# Mutating a minibinder against an M48 family metallopeptidase

The target is an M48 family metallopeptidase from a Saprospiraceae bacterium.

Target sequence: MVSYLKIGNHDIPIKIIQEWRMSTRVALGKDYVILRIPKNIFGNQISKHLSWAEDWLHKVECKKPNTLLRYVNVTKYENGSVFIIGEKNFQLHIVKTETSVATIKLKENNRLFICFPNSPGMDEQKVIRHLLSRFFCRYFLPQLKERVHHFNAHYFKQEIKAVRMKYNKSNWGSCSRDKNLNFSVRLFLGPKELLDYVIVHELAHLLEMNHSPKFWKIVENIMPDYKKHEKLLKTNSHAYDF

Starting binder sequence: DIIEDFIKEQGYNERERKVALEILLQYVEDWFGSVEAFKKASPSDQQEAMDDVKENWEGFKAEIEVALN

Modelled complex:
């Protein structure tokens, strides 16, 4: 059973699961907020539990703004959808055409036009997500490069062969032996400090390839609170996805 | 080359391989600037691009299906 709760200007999907349990619990799921309540709850008691979950979601949004955005724009791509990434608003426009290839183009006012062939039976959501990921990688790469070179100039002063961005679910960044730095575009869904941490982490690999005590000392000298960001990435990786 | 080897692993027929090659070459052009730059890149740089293709293979398969229809 899926319901919606209004948090700010957005409707947040919530899945209600009645189970044999003593207490109510709420958690951030992949596609929806999950509310687990004890069995034997009548309708007026369900609304009480929903109100409790709403209060919890307001606290989440207050403590970490934009955490709930993953439920608003990422799991459903349709004409008029809005994407908030890198603190910018993009509006999606889907145009069905007789083209043989799906394309994406940015027009003025951050409007993204996807020209999509009329092919029944296609997984349109998968194609749209793929095109969006390639577009956002190209779009945010200059900003990433500027920030990487800023940290390098101030703290590391190492040679960098390339700075690249890709859609990556399994890791947030990497540094090759050839000094290629790769970053996941998903980092632009999170706070700027999270991006900075991953940048410092990968730049530190130019000095220490292994996660030794020496490596962590380098990171700590630049970002004394790095453990906060490391924990956030580990526990909330699903929140930064589209 | 490494792109063609990956495509052969997918079990595509000749038409499907041609479409898959076109799509993956366009992706390589986006990443390296040209197919020639990709060919001149180190084996580790080439493998990095192919690892990205593998990780996102469901999206590339969907693009290939669109182009086949």

All structures and binding effects described here are predicted by computer, not measured at the bench.

## Design 1: A62K and E63T

Do A62K and E63T improve binding to the target? No, they are predicted to make it worse. In the binder's fourth helix, a small alanine becomes a long, positive lysine, and its neighbor loses a negative charge. Neither version has a reliable placement on the target, so contacts cannot explain the drop. The starting binder remains the current lead.

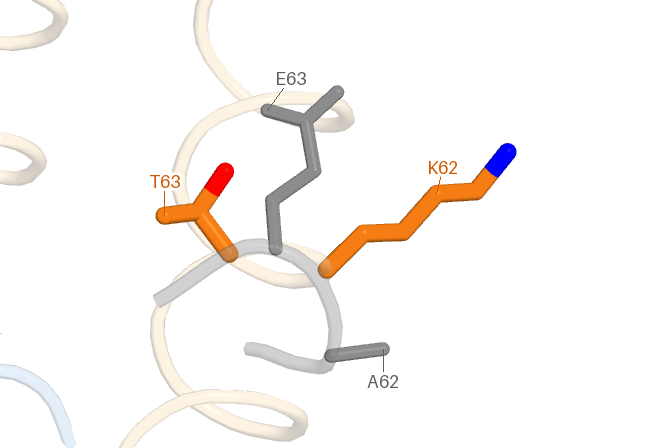
E63T and A62K with the old binder laid onto the new pose, old side chains gray and new ones orange; no target residue (blue in these close-ups) is near enough to be drawn. Here and below, any dashes link polar atoms that lie close in one sampled model; the discussion ignores those that don't recur across predictions.

## Design 2: W31E and V66W

Is the effect of W31E and V66W on affinity positive, negative, or null? Negative, in the prediction. The binder's second helix trades an aromatic ring for a carboxylate, while its fourth gains a bulky tryptophan. The binding position stays uncertain, and neither mutation can be singled out.

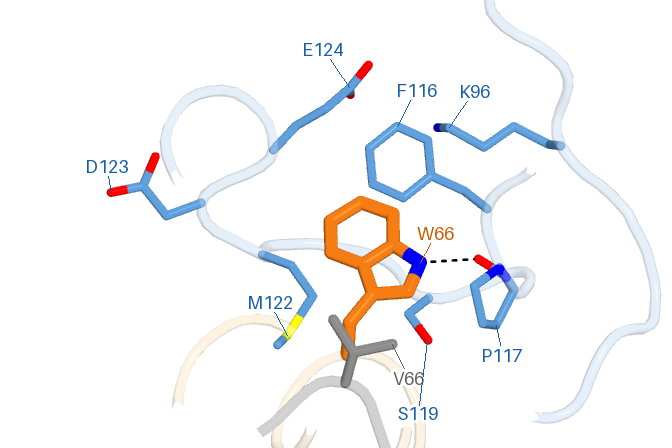
V66W with target residues including F116, P117, S119 and M122.

## Design 3: E55T and F60Q

Do E55T and F60Q help or hurt? They are predicted to hurt. The binder's fourth helix loses an acid and an aromatic ring to neutral polar residues. Threonine tends to suit helices less well than glutamate, but with no dependable model of the complex, the cause is open.

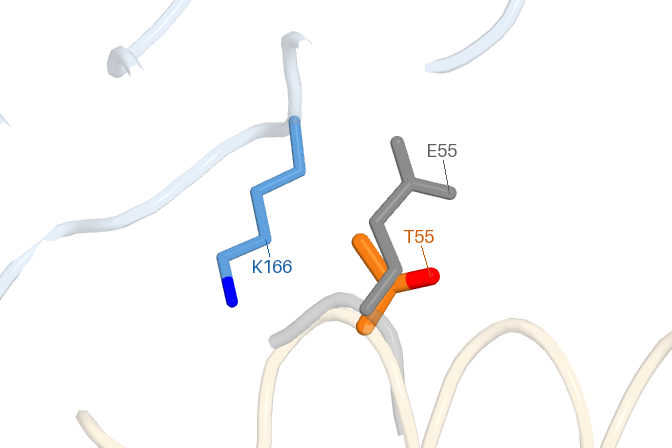
E55T near target K166, with the old binder laid onto the new pose.

## Design 4: S44D and V66A

With S44D and V66A, does the binder become less sticky toward the target? No, it is computed to be about equally sticky. Its fourth helix gains a negative charge at one end and loses nonpolar bulk at the other. It still finds no clear seat on the target, and the current lead stays.

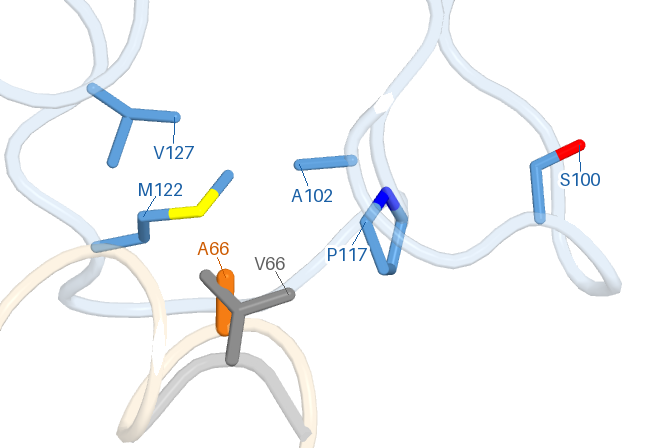
V66A with target S100, A102, P117, M122 and V127.

## Design 5: Y27L and S42D

Should we worry that Y27L and S42D might harm binding? Yes, binding is predicted to worsen. Leucine replaces an aromatic ring and its hydroxyl in the binder's second helix, and aspartate adds charge to a loop. There are no trustworthy contacts, before or after, to say why.

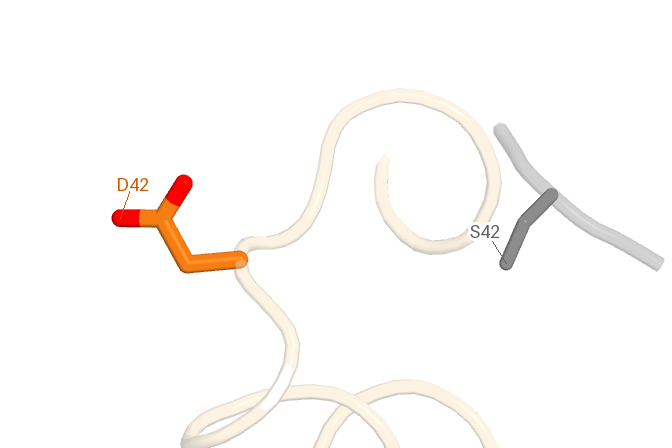
S42D with the old binder laid onto the new pose and no target residue close enough to be drawn.

## Design 6: E65K

Is E65K bad news for binding? It is predicted to be neither good nor bad. The mutation reverses a charge late in the binder's fourth helix. This variant can be placed on the target, but its K65 makes no lasting contact there. The starting binder remains the current lead.

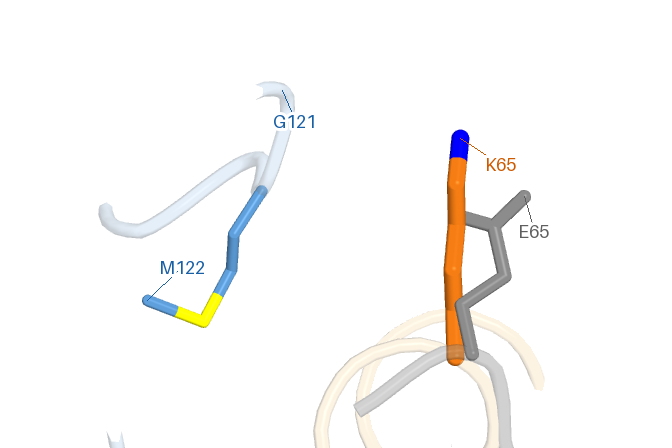
E65K with target G121 and M122.

## Design 7: F60G and A62W

Do F60G and A62W improve binding? No, predicted binding gets worse. In the binder's fourth helix, flexible glycine replaces a ring, and tryptophan replaces a small alanine. Glycine may weaken the helix, but the placement is too uncertain for contacts to offer an explanation.

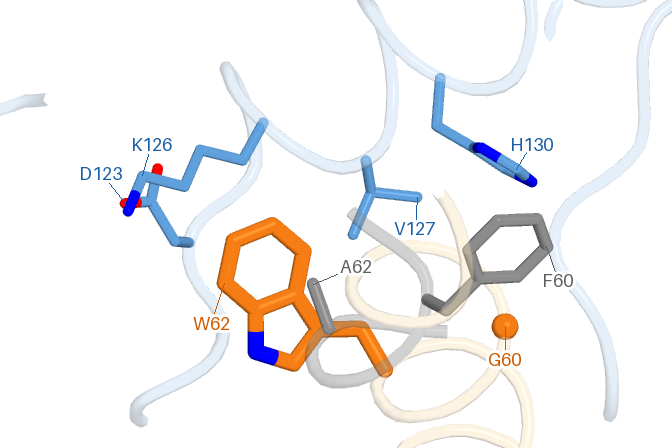
A62W and F60G with target D123, K126, V127 and H130.

## Design 8: W31Q and G59H

Is the effect of W31Q and G59H positive, negative, or null? The computed effect is negative. The binder's second helix swaps tryptophan for a polar amide, and its fourth gains a histidine ring. Both pairs that remove W31 have now fared worse, though neither isolates it or yields reliable contacts.

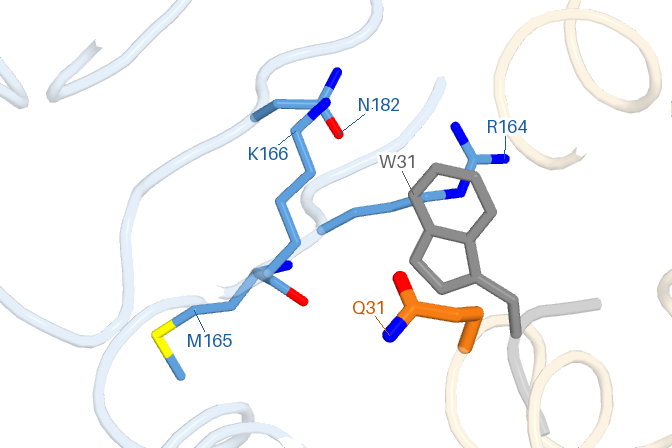
W31Q with target R164, M165, K166 and N182.

## Design 9: E63L

Does E63L help or hurt? It is predicted to help a great deal. Where the starting binder has no settled position, this one docks, with L63 in its fourth helix resting against H130 in a target helix.

Leucine favors helices and can cover the face of a histidine ring without burying a charge, which plausibly explains the gain. Threonine also removes the charge in design 1, but it is shorter and more polar, and arrives with A62K. The E63L design becomes the current lead.

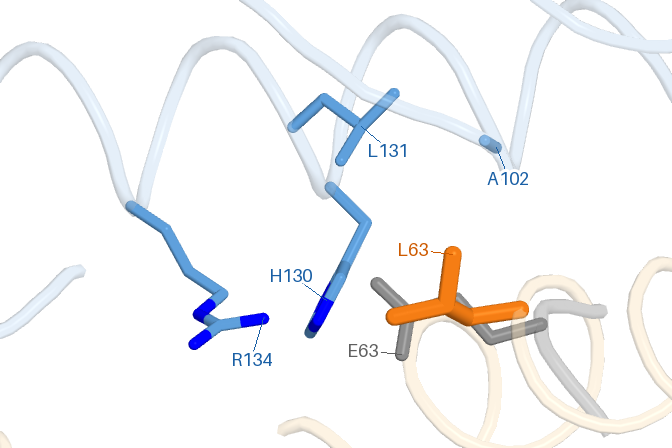
E63L with target A102, H130, L131 and R134.

## Design 10: S44K and V66T

With S44K and V66T, does the binder become less sticky? Yes, far less, according to the prediction. In the current lead, binder S44 hydrogen-bonds to target D178, and binder V66 nestles against P117 and M122 in a target loop. The variant has no reliable placement.

Lysine may be too long to replace serine's close hydrogen bond, and threonine brings a hydroxyl to a nonpolar patch. Either could matter. The mild result of design 4 at these positions says little, since that binder has no defined interface to lose.

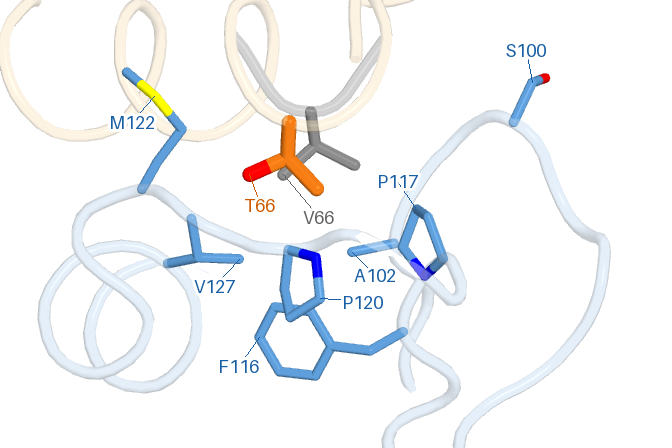
V66T with target residues including F116, P117, M122 and V127.

## Design 11: D30E and E65K

Should we worry about D30E and E65K? No, they are expected to enhance binding. Binder D30, in the second helix, only leans on target R138. E30 keeps that contact and forms salt bridges with target R134 and R138, probably because its extra methylene brings the carboxylate within reach. Binder K65 grazes target G121, whereas E65 has no persistent contact.

The salt bridges are the more obvious explanation, but E65K has been tested alone only before E63L, so the credit cannot be divided. Both mutations enter the current lead.

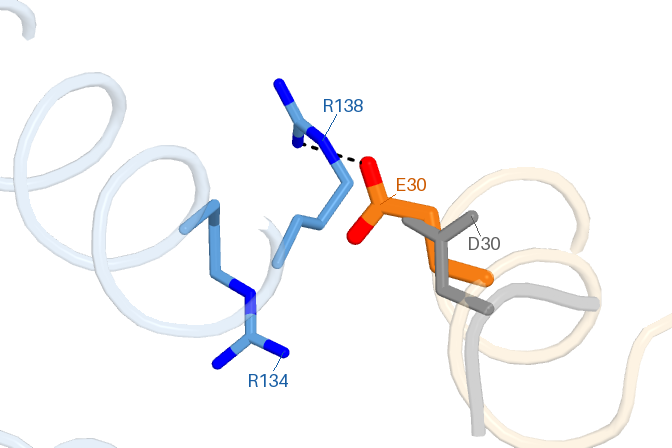
D30E with target R134 and R138.

## Design 12: D52W and F60N

Are D52W and F60N bad news for binding? Yes, the prediction is much worse. In the current lead's fourth helix, D52 lies against target K166 and F60 against target H130. After the mutations, the binding position is uncertain. Tryptophan may crowd the lysine while removing a complementary charge, and asparagine offers the histidine much less surface than phenylalanine.

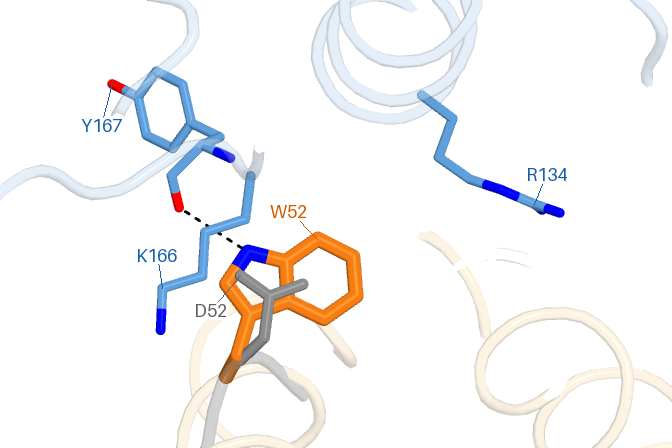
D52W with target R134, K166 and Y167.

## Design 13: W31F

Does W31F improve binding? No, it makes predicted binding far worse. Binder W31 lies against R164 and K166 on a target strand, and with phenylalanine the binder no longer docks convincingly.

This single mutation shows that being aromatic is not enough here. Tryptophan's broader, electron-rich ring system probably suits these long, positive side chains better. That reading also fits the W31E and W31Q designs.

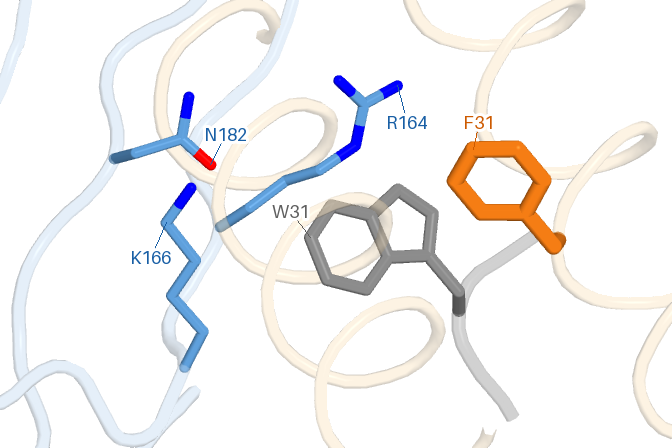
W31F with target R164, K166 and N182, the variant laid onto the earlier design's pose.

## Design 14: E30D and F60Q

Is the effect of E30D and F60Q positive, negative, or null? Strongly negative, as modelled. The mutations shorten the binder acid that pairs with target R134 and R138 and remove the ring beside target H130. The placement becomes unreliable. Design 9 docks with D30, which casts suspicion on F60Q, although that mutation is never tested alone.

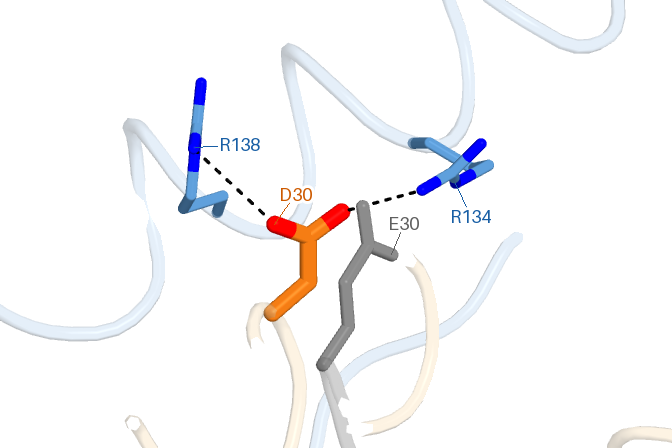
E30D with target R134 and R138.

## Design 15: E30K and D45P

Do E30K and D45P help or hurt? They are predicted to hurt badly. Binder E30 pairs with target R134 and R138, which would likely repel a lysine. Binder D45 forms a salt bridge with target K161 and a hydrogen bond with target N180, while sitting close to the like-charged target D178. Proline can make neither bond and may distort the fourth helix. No credible docking remains, and either mutation could be responsible.

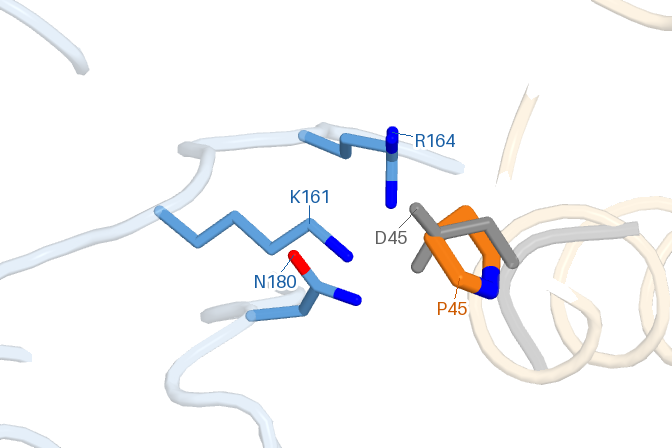
D45P with target K161, R164 and N180, the variant laid onto the earlier design's pose.

## Design 16: V28A and D45T

With V28A and D45T, does the binder become less sticky? No, it is predicted to become stickier. Binder T45 gives up the salt bridge to target K161 but keeps a hydrogen bond to N180 and adds one to D178. A likely repulsion between acids thus becomes a favorable contact.

Elsewhere, hydrogen bonds appear from the binder's W31 backbone to target R164, from binder S42 to target D178, and from binder E48 to target S176. E48 loses its salt bridge to target R164, and binder E30 stops resting against target R138 while keeping the charge pairing.

Binder position 28, in the second helix, has no steady target contact as valine or alanine, but could influence how the helices sit. Both mutations join the current lead, with neither one's share isolated.

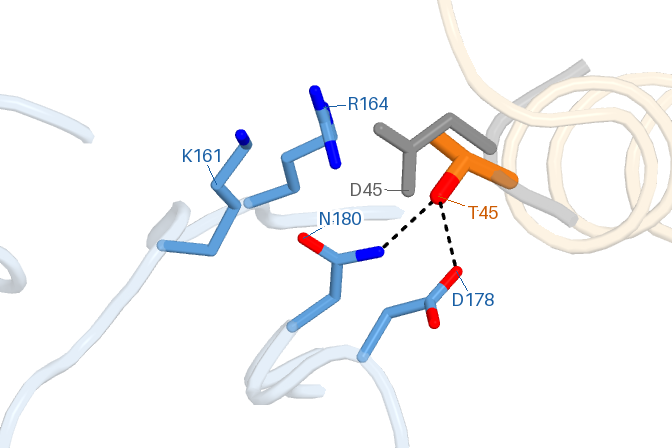
D45T with target K161, R164, D178 and N180.

## Design 17: F32S and A62R

Should we worry about F32S and A62R? Yes, binding is predicted to worsen sharply. In the current lead, binder F32 rests against target R164 and binder A62 against target K126. The variant cannot be placed with confidence. Serine removes a broad contact surface, while arginine brings bulk and positive charge next to a lysine, so both are plausible causes. The current lead stands.

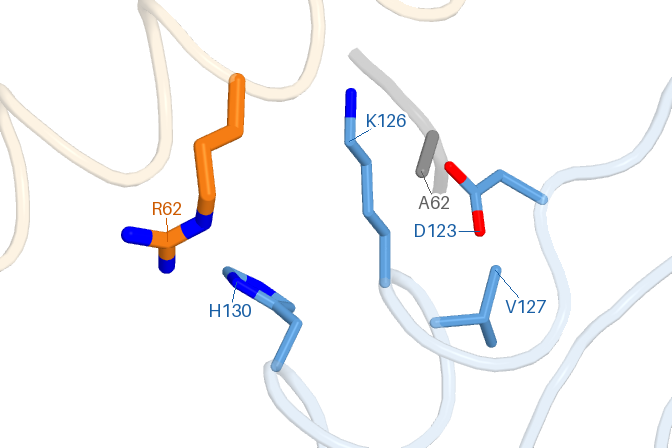
A62R with target D123, K126, V127 and H130, the variant laid onto the earlier design's pose.

## The resulting binder

The best overall is design 16, carrying V28A, D30E, D45T, E63L and E65K. It has a confidently modelled interface and is predicted to bind far better than the starting binder.

Final binder sequence: DIIEDFIKEQGYNERERKVALEILLQYAEEWFGSVEAFKKASPSTQQEAMDDVKENWEGFKALIKVALN

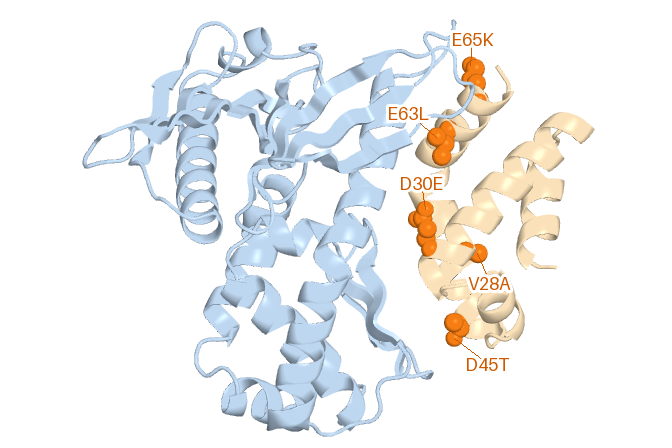
The whole final complex, with the target pale blue, the binder pale orange, and side chains that differ from the start as orange spheres.

## What this target wants from a binder

The predictions favor nonpolar cover for target H130, from leucine at binder position 63 and phenylalanine at 60. They also favor tryptophan at 31 against target R164 and K166, supported by binder F32 and D52. Positions 63 and 31 have the clearest evidence, since each is tested alone.

Target R134 and R138 appear to suit a long acid at binder position 30, with binder Y27 also against R134. Around target D178, the models favor neutral hydroxyls at binder positions 42 and 45, while binder E48 hydrogen-bonds to target S176, N180 and N182.

Further along the binder's fourth helix, E55 and N56 hydrogen-bond to target S170 and the Y167 backbone. Target K126 pairs with binder E58 and lies against the small A62. Binder K65 bonds to the target's G121 backbone, and nonpolar V66 covers target P117 and M122.

The predictions argue against shrinking W31, even to phenylalanine. More tentatively, because these mutations come in pairs, they disfavor losing the rings at binder positions 32 and 60, positive charge at 30 or 62, lysine at 44, proline at 45, bulk at 52, and a polar side chain at 66.